# Side-chain swaps in a minibinder against a PX domain-containing protein

The target is a PX domain-containing protein from Flavobacteriaceae.

Target sequence: MKKYPDFEKLNRLLVASFEAEKLYYNAAMEAQKTELKRFLNYMSVERNRMSHDISNELHSRDIEPLKEDVEKNILDHSKSIPQNVDLATAIKQCLSRDRNNIKRYDELLERKELPDSVLTILERQRQKIDQYITEVEKHLK

Starting binder: QKSKREYYLKFYKKFLKAVDKIYTNKKITDKEVIELKEDLLKEAKKESKDYNSYYFRRIERHIKNIYKIYKEDLKK

The predicted pose of the binder on its target:
Amino acid sequence: MKKYPDFEKLNRLLVASFEAEKLYYNAAMEAQKTELKRFLNYMSVERNRMSHDISNELHSRDIEPLKEDVEKNILDHSKSIPQNVDLATAIKQCLSRDRNNIKRYDELLERKELPDSVLTILERQRQKIDQYITEVEKHLK
Amino acid sequence: QKSKREYYLKFYKKFLKAVDKIYTNKKITDKEVIELKEDLLKEAKKESKDYNSYYFRRIERHIKNIYKIYKEDLKK
């Protein structure tokens, strides 16, 4: 039976996806224009979609997916975060998280210590994040 | 366990379909968004014999957050 040691790293990528989801939600709350607010919230939902797909792969293999450390706090955290940054800074934080997450994807894809079906999912998610980074950057100067 | 997960996956696909409508249909109105939110929340409560399950809580939380943003926009 082949054992895949990188499911632990995949679980940590799951948590990193929760972080991206939170940052995009917070940026959406800072935006004033409806179109930008909708776009940033959609970026948040897309990170939720990616985390859901990762969780499914873990569950299908009887591996317990990690939960966000403060599972009751997505809403509370977004209300109680000290938001003394402007919108441009909030978007830059989102981009920084996305780029760090791409590094996590690239490590897993390079190591190839996950099933091929999981690697295929990760390749698709990584490509989507890269494309989304380009779209998000358009909202900076 | 398998049938509960199968129901969750069907519900999540429905949630994602509603999200795509909300965010890609440029003609969608705020009233239609609220109706989709209400339909999804009713279904989530029906499927939530495992309502304390982490996955249903994340989906319900996300639905509420999406519609909270739209409600704020309606206030101008």

All structures and binding outcomes here come from prediction, and none has been measured.

## 1. Y55F

According to the structural model, Y55F leaves binding essentially unaffected. In the binder's third helix, Tyr55 only grazes the target's Ser55 and Pro65. Without the hydroxyl, the ring settles against target Phe18, His52 and Ser55, but binder Tyr54 loses its hydrogen bond to the backbone of target Glu68. Gain and loss may cancel, and the starting design remains the running best.

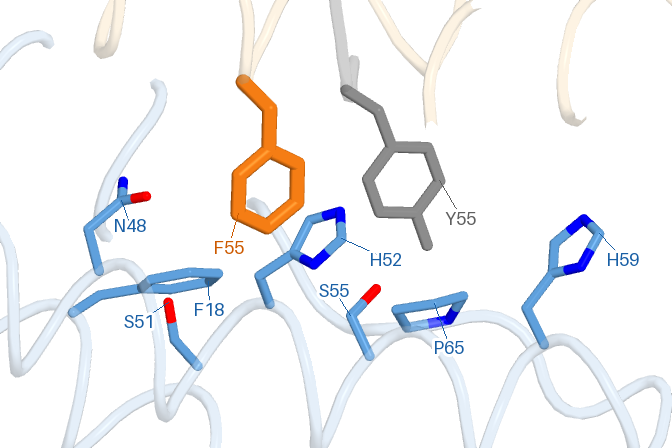
Y55F near target Phe18, His52 and Ser55, with the old side chain in gray, the new one in orange and target residues in blue. Throughout, dashed lines are the polar contacts of just the one model drawn; the text counts only contacts that most of the models share.

## 2. R5Q+R61N+H62E

R5Q+R61N+H62E is predicted to be unfavorable for binding. In the running best, binder Arg5 in the first helix hydrogen-bonds to target Asn56, binder Arg61 forms a salt bridge with target Glu68, and binder His62 hydrogen-bonds to target Glu21. The candidate cannot be placed reliably on the target, so its contacts are unknown. Putting a carboxylate beside Glu21 could be costly, but no swap can be singled out, and all are dropped.

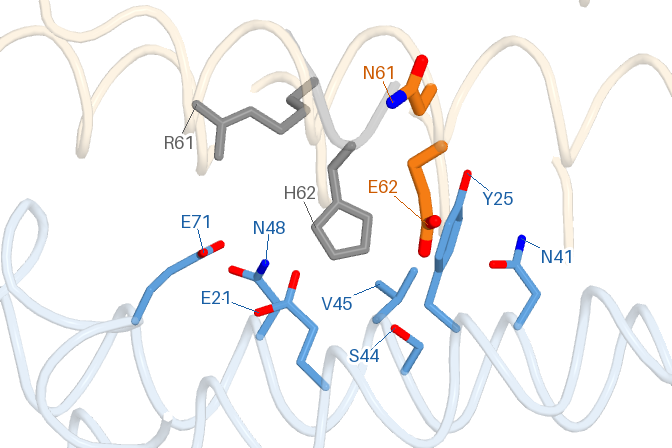
H62E and R61N, with target Glu21, Tyr25, Asn48 and Glu71.

## 3. N65F

For the N65F variant, predicted affinity stays about level with the running best. Binder Asn65, in the third helix, rests on target Tyr25. The larger phenylalanine also reaches target Ala28, Met29 and Asn41, while binder Ile69 loses contact with target Lys37. Covering more surface brings no clear benefit here, and the swap is not kept.

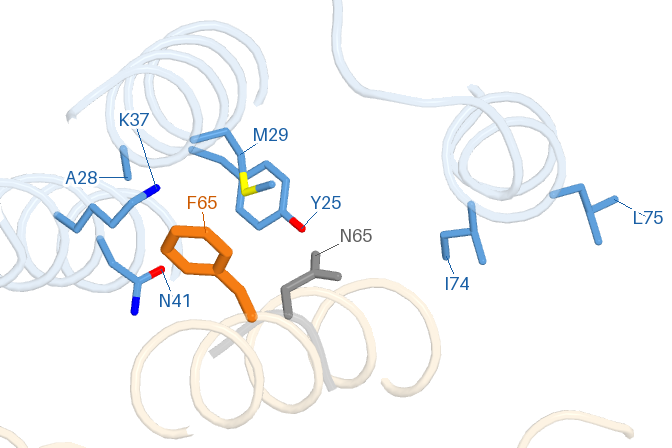
N65F among target Tyr25, Ala28, Met29 and Asn41.

## 4. I22Y+R58I+E72R

Benchmarked against the running best, I22Y+R58I+E72R ranks about equally for predicted binding. Binder Arg58, in the third helix, forms salt bridges with target Glu21 and Glu68 and a hydrogen bond to target Ser51; isoleucine retains only its packing against target Phe18. The binder's new Arg72 hydrogen-bonds to the backbone of target Gln32 but sits near the like charge of target Lys37. Binder Tyr22 merely brushes target Arg38. These effects may offset one another, and none of the swaps is carried forward.

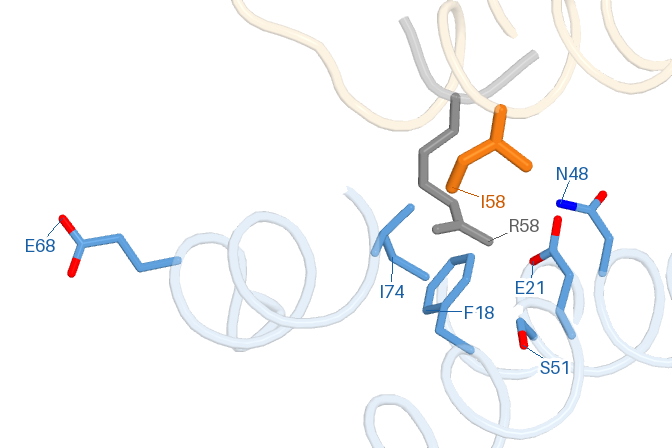
R58I, with target Phe18, Glu21, Ser51 and Glu68.

## 5. L16A

According to the model, L16A makes little difference to binding. Binder Leu16, in the first helix, lies against target Arg49, which the short alanine hardly reaches. Nearby, binder Tyr12 trades a hydrogen bond to target Asn48 for one to Asp53. The leucine contact seems dispensable in this pose, but the running best is unchanged.

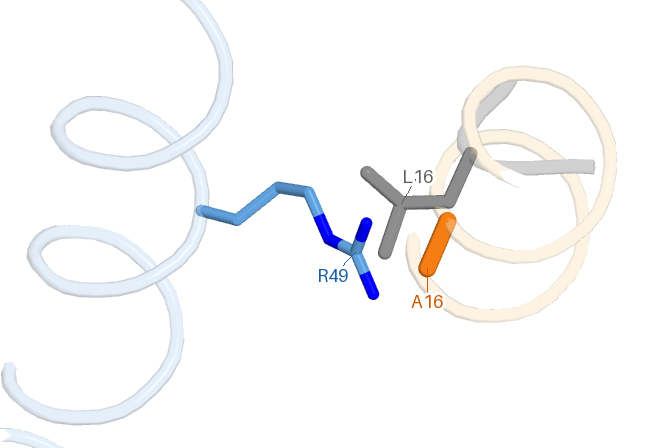
L16A beside target Arg49.

## 6. N65L

N65L is computed to be favorable for binding. Leucine keeps the asparagine's contact with target Tyr25 and adds one with Asn41, to which binder His62 now hydrogen-bonds. A nonpolar side chain plausibly suits the tyrosine ring, yet phenylalanine gave no gain, so leucine's smaller, more flexible shape may matter too. This candidate becomes the running best.

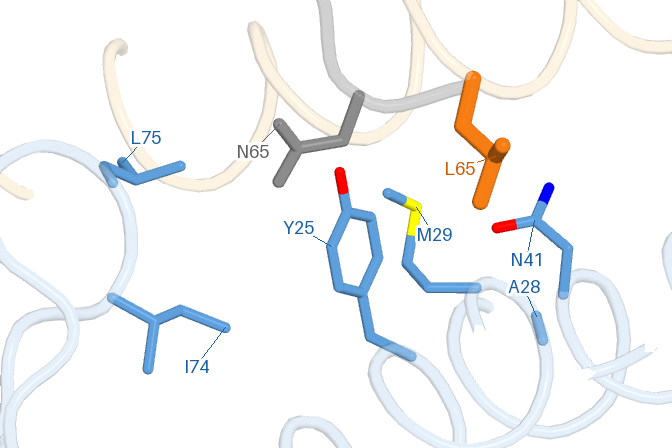
N65L near target Tyr25, Met29 and Asn41.

## 7. R58F

For the R58F variant, predicted affinity falls relative to the running best. Binder Arg58 lies against target Phe18 and pairs with Glu21 and Glu68. Phenylalanine has no charge to offer these carboxylates, and it leaves Phe18 to rest on target Glu21 and Asn48. One helical turn away, binder Tyr54 loses its hold on target Lys67 and Glu68. The swap is discarded.

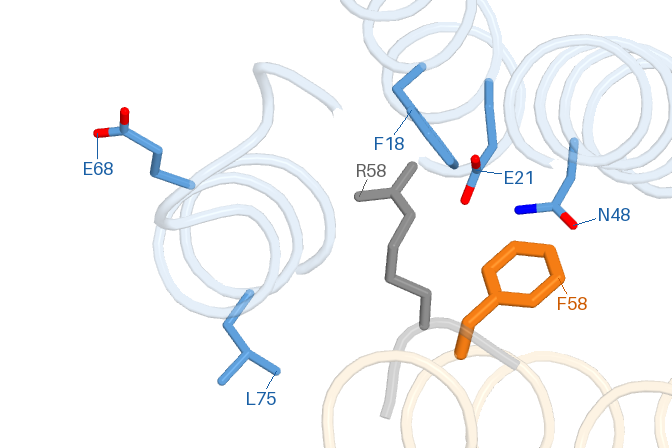
R58F, with target Phe18, Glu21, Asn48 and Glu68.

## 8. R58Y

Compared with the running best, R58Y ranks lower for predicted binding, and arginine stays. Tyrosine behaves like phenylalanine, touching target Glu21 and Asn48 while the salt bridges, the Phe18 contact and the same binder Tyr54 contacts disappear. Isoleucine also gave up the salt bridges but stayed on Phe18 and was tolerated, albeit with other swaps. The rings' cost may therefore come from disturbed packing as well as lost charge.

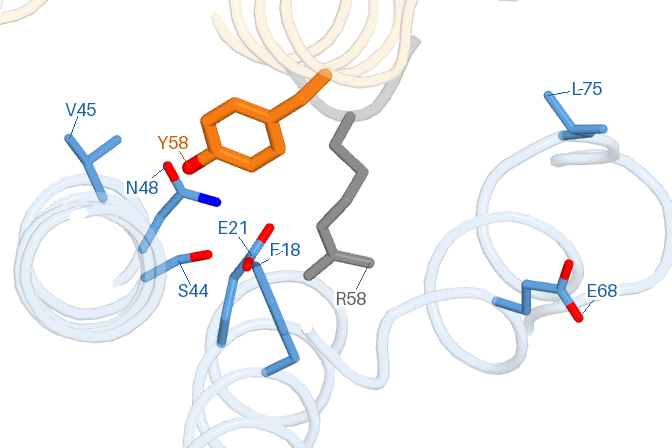
R58Y, with target Phe18, Glu21, Asn48 and Glu68.

## 9. R5F

According to the structural model, R5F decreases binding. Near the start of the first helix, binder Arg5 hydrogen-bonds to target Asn56 and His59. Phenylalanine can make neither bond and only leans on Asn56. In this pose the ring apparently fails to repay the lost polar contacts, and the running best keeps arginine.

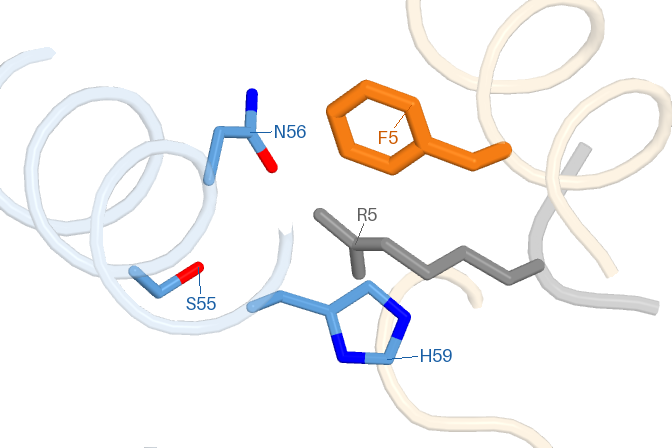
R5F beside target Ser55, Asn56 and His59.

## 10. Y12D

Y12D is predicted to be strongly unfavorable. Binder Tyr12, midway along the first helix, packs against target His52 and hydrogen-bonds to target Asn48 and the backbone of Arg49. Aspartate makes neither bond and scarcely reaches His52, and binder Arg5 also loses its bond to target Asn56. The tyrosine's reach and ring surface probably anchor this helix, and it is retained.

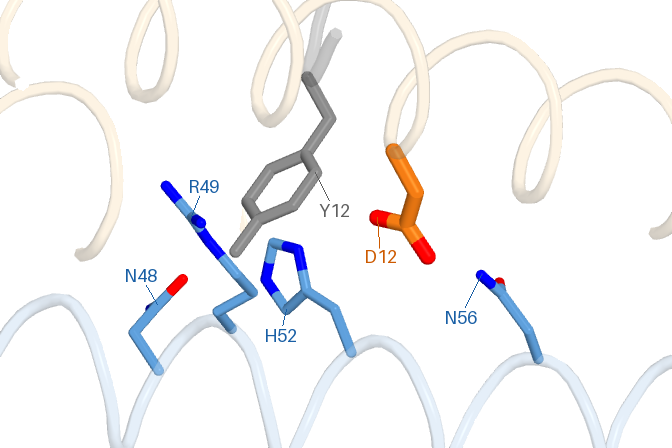
Y12D near target Asn48, Arg49 and His52.

## 11. H62N

For the H62N variant, modelled affinity falls. From the third helix, binder His62 bridges target Glu21 and Asn41 with hydrogen bonds and sits against Ser44 and Val45. Asparagine is also polar, but it only skims these residues, suggesting that the site needs the size and geometry of the imidazole ring. Histidine stays.

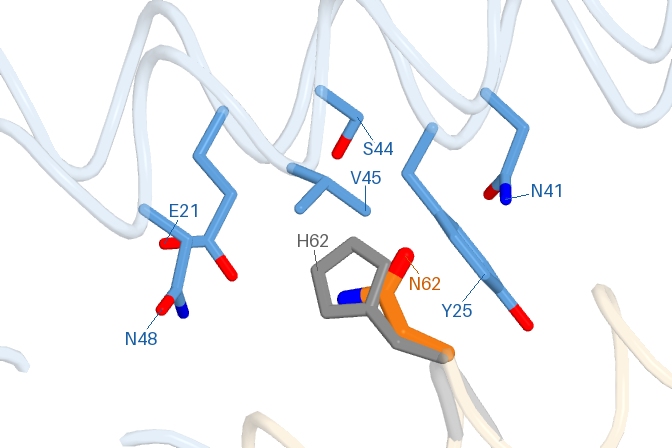
H62N among target Glu21, Asn41, Ser44 and Val45.

## 12. R5F+Y23F+Y51Q

Benchmarked against the running best, R5F+Y23F+Y51Q ranks higher for predicted binding. The binder shifts on the target, and its Phe5 now lies across target His52, Asp53 and Asn56. Binder Phe23 keeps the contact with target Arg38 but gives up those with Asn41 and Tyr42. In the third helix, binder Gln51 hydrogen-bonds to target Ser55 and touches His59, where tyrosine had no lasting contact.

The first helix also changes partners: Tyr8 takes over the hydrogen bond to target Asn48, and Tyr12 moves onto target Val45. Since R5F alone was unfavorable, its effect seems to depend on context, and no single swap can be credited. All three enter the running best.

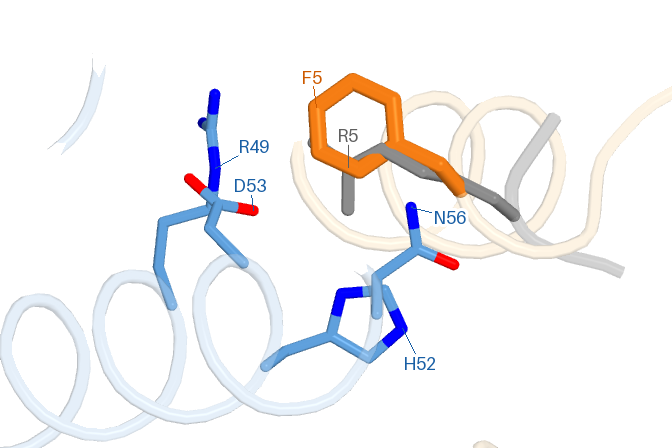
R5F near target His52, Asp53 and Asn56, with the old binder laid onto the new pose.

## 13. T24V

According to the model, T24V sharply decreases binding. Neither threonine nor valine at this first-helix position makes a stable contact with the target, so direct contacts do not explain the result. The pose shifts, breaking hydrogen bonds from binder Tyr8 to target Asn48 and from binder Tyr12 to target Glu46. The effect may be indirect, and threonine is kept.

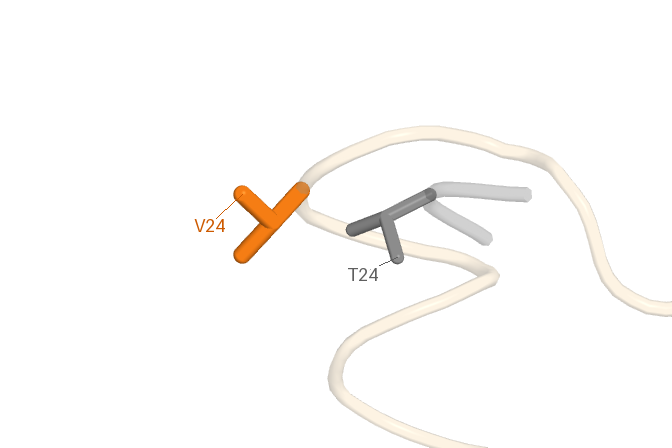
T24V, with the old binder laid onto the new pose and no target residue close enough to draw.

## 14. Y54F

Y54F is computed to be strongly unfavorable. Binder Tyr54, in the third helix, packs against target Phe18, Lys67 and Val70; phenylalanine loses only the last of these. However, the pose shifts, and binder Tyr8 and Tyr12 lose contacts with target Asn48, Arg49 and Val45. The hydroxyl may help position the binder, though the local change hardly accounts for so large a drop. Tyrosine remains.

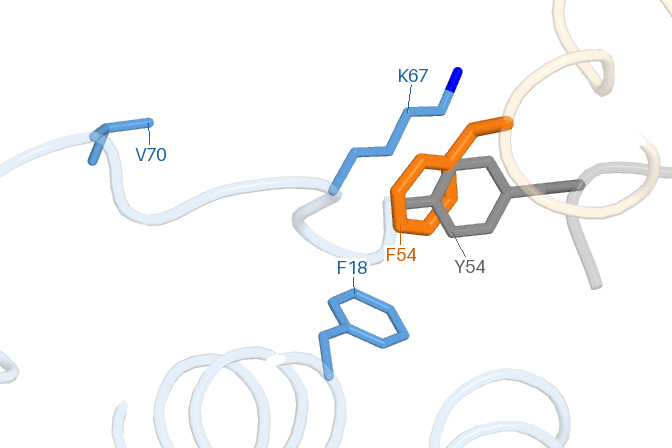
Y54F beside target Phe18, Lys67 and Val70.

## 15. L9Y+F23Y+R61K

For the L9Y+F23Y+R61K variant, predicted affinity falls steeply. Binder position 9 goes from grazing target Arg49 to grazing His52 and Asp53, and binder Tyr23 restores a hydrogen bond to target Asn41. Binder Lys61 lacks arginine's salt bridge to target Glu21 and only brushes Tyr25. The pose moves again, pulling binder Tyr8 off target Asn48 and Arg49. This candidate alone cannot show which swap is responsible, and it is set aside.

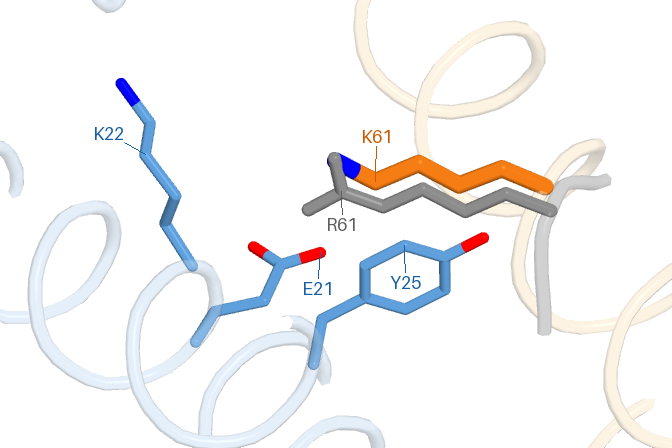
R61K near target Glu21, Lys22 and Tyr25.

## 16. R61K

Against the running best, R61K ranks higher for predicted binding. Lysine in the third helix gives up the salt bridge to target Glu21 but still packs against Tyr25. Meanwhile, binder His62 exchanges a hydrogen bond to target Ser44 for bonds to Glu21 and Asn41, which may explain the gain. The previous candidate's drop therefore probably involves L9Y, F23Y or their combination with lysine. R61K is kept.

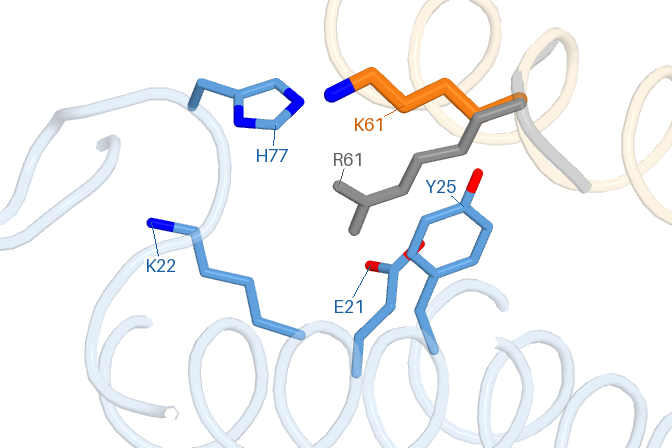
R61K on its own, with target Glu21, Lys22, Tyr25 and His77.

## What the predictions favor

The best design overall carries R5F+Y23F+Y51Q+R61K+N65L. It ranks far above the start for predicted binding, and its interface is modelled with confidence.

Final binder: QKSKFEYYLKFYKKFLKAVDKIFTNKKITDKEVIELKEDLLKEAKKESKDQNSYYFRRIEKHIKLIYKIYKEDLKK

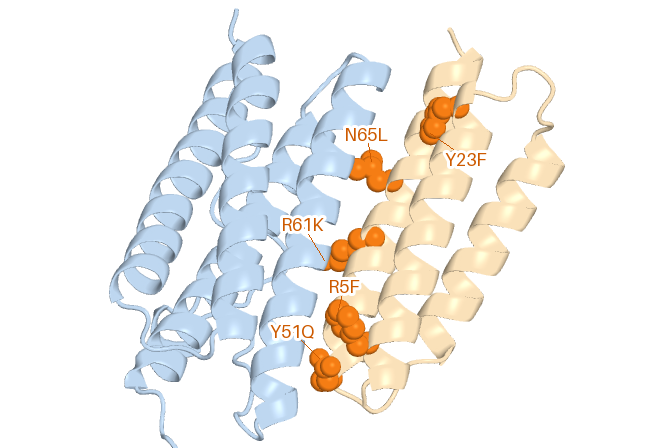
The final complex, with the target in pale blue, the binder in pale orange and side chains that differ from the start as orange spheres.

On the binder's third helix, the predictions favor tyrosine at 54 and arginine at 58 around target Phe18 and Glu21, with histidine at 62 bridging target Glu21 and Asn41. Against target Tyr25, they prefer lysine at binder position 61 and a medium-sized nonpolar leucine at 65.

On the first helix, Tyr8 and Tyr12 supply ring packing and hydrogen bonds along the target stretch from Val45 to His52, although only Tyr12 was tested directly. Phenylalanines at binder positions 5 and 23 and glutamine at 51 are supported only as a set.

The models argue against aromatic rings at binder position 58, aspartate at 12, asparagine at 62 and R5F on its own. Even the conservative swaps T24V and Y54F are best avoided, since both come with a shifted pose and much weaker predicted binding.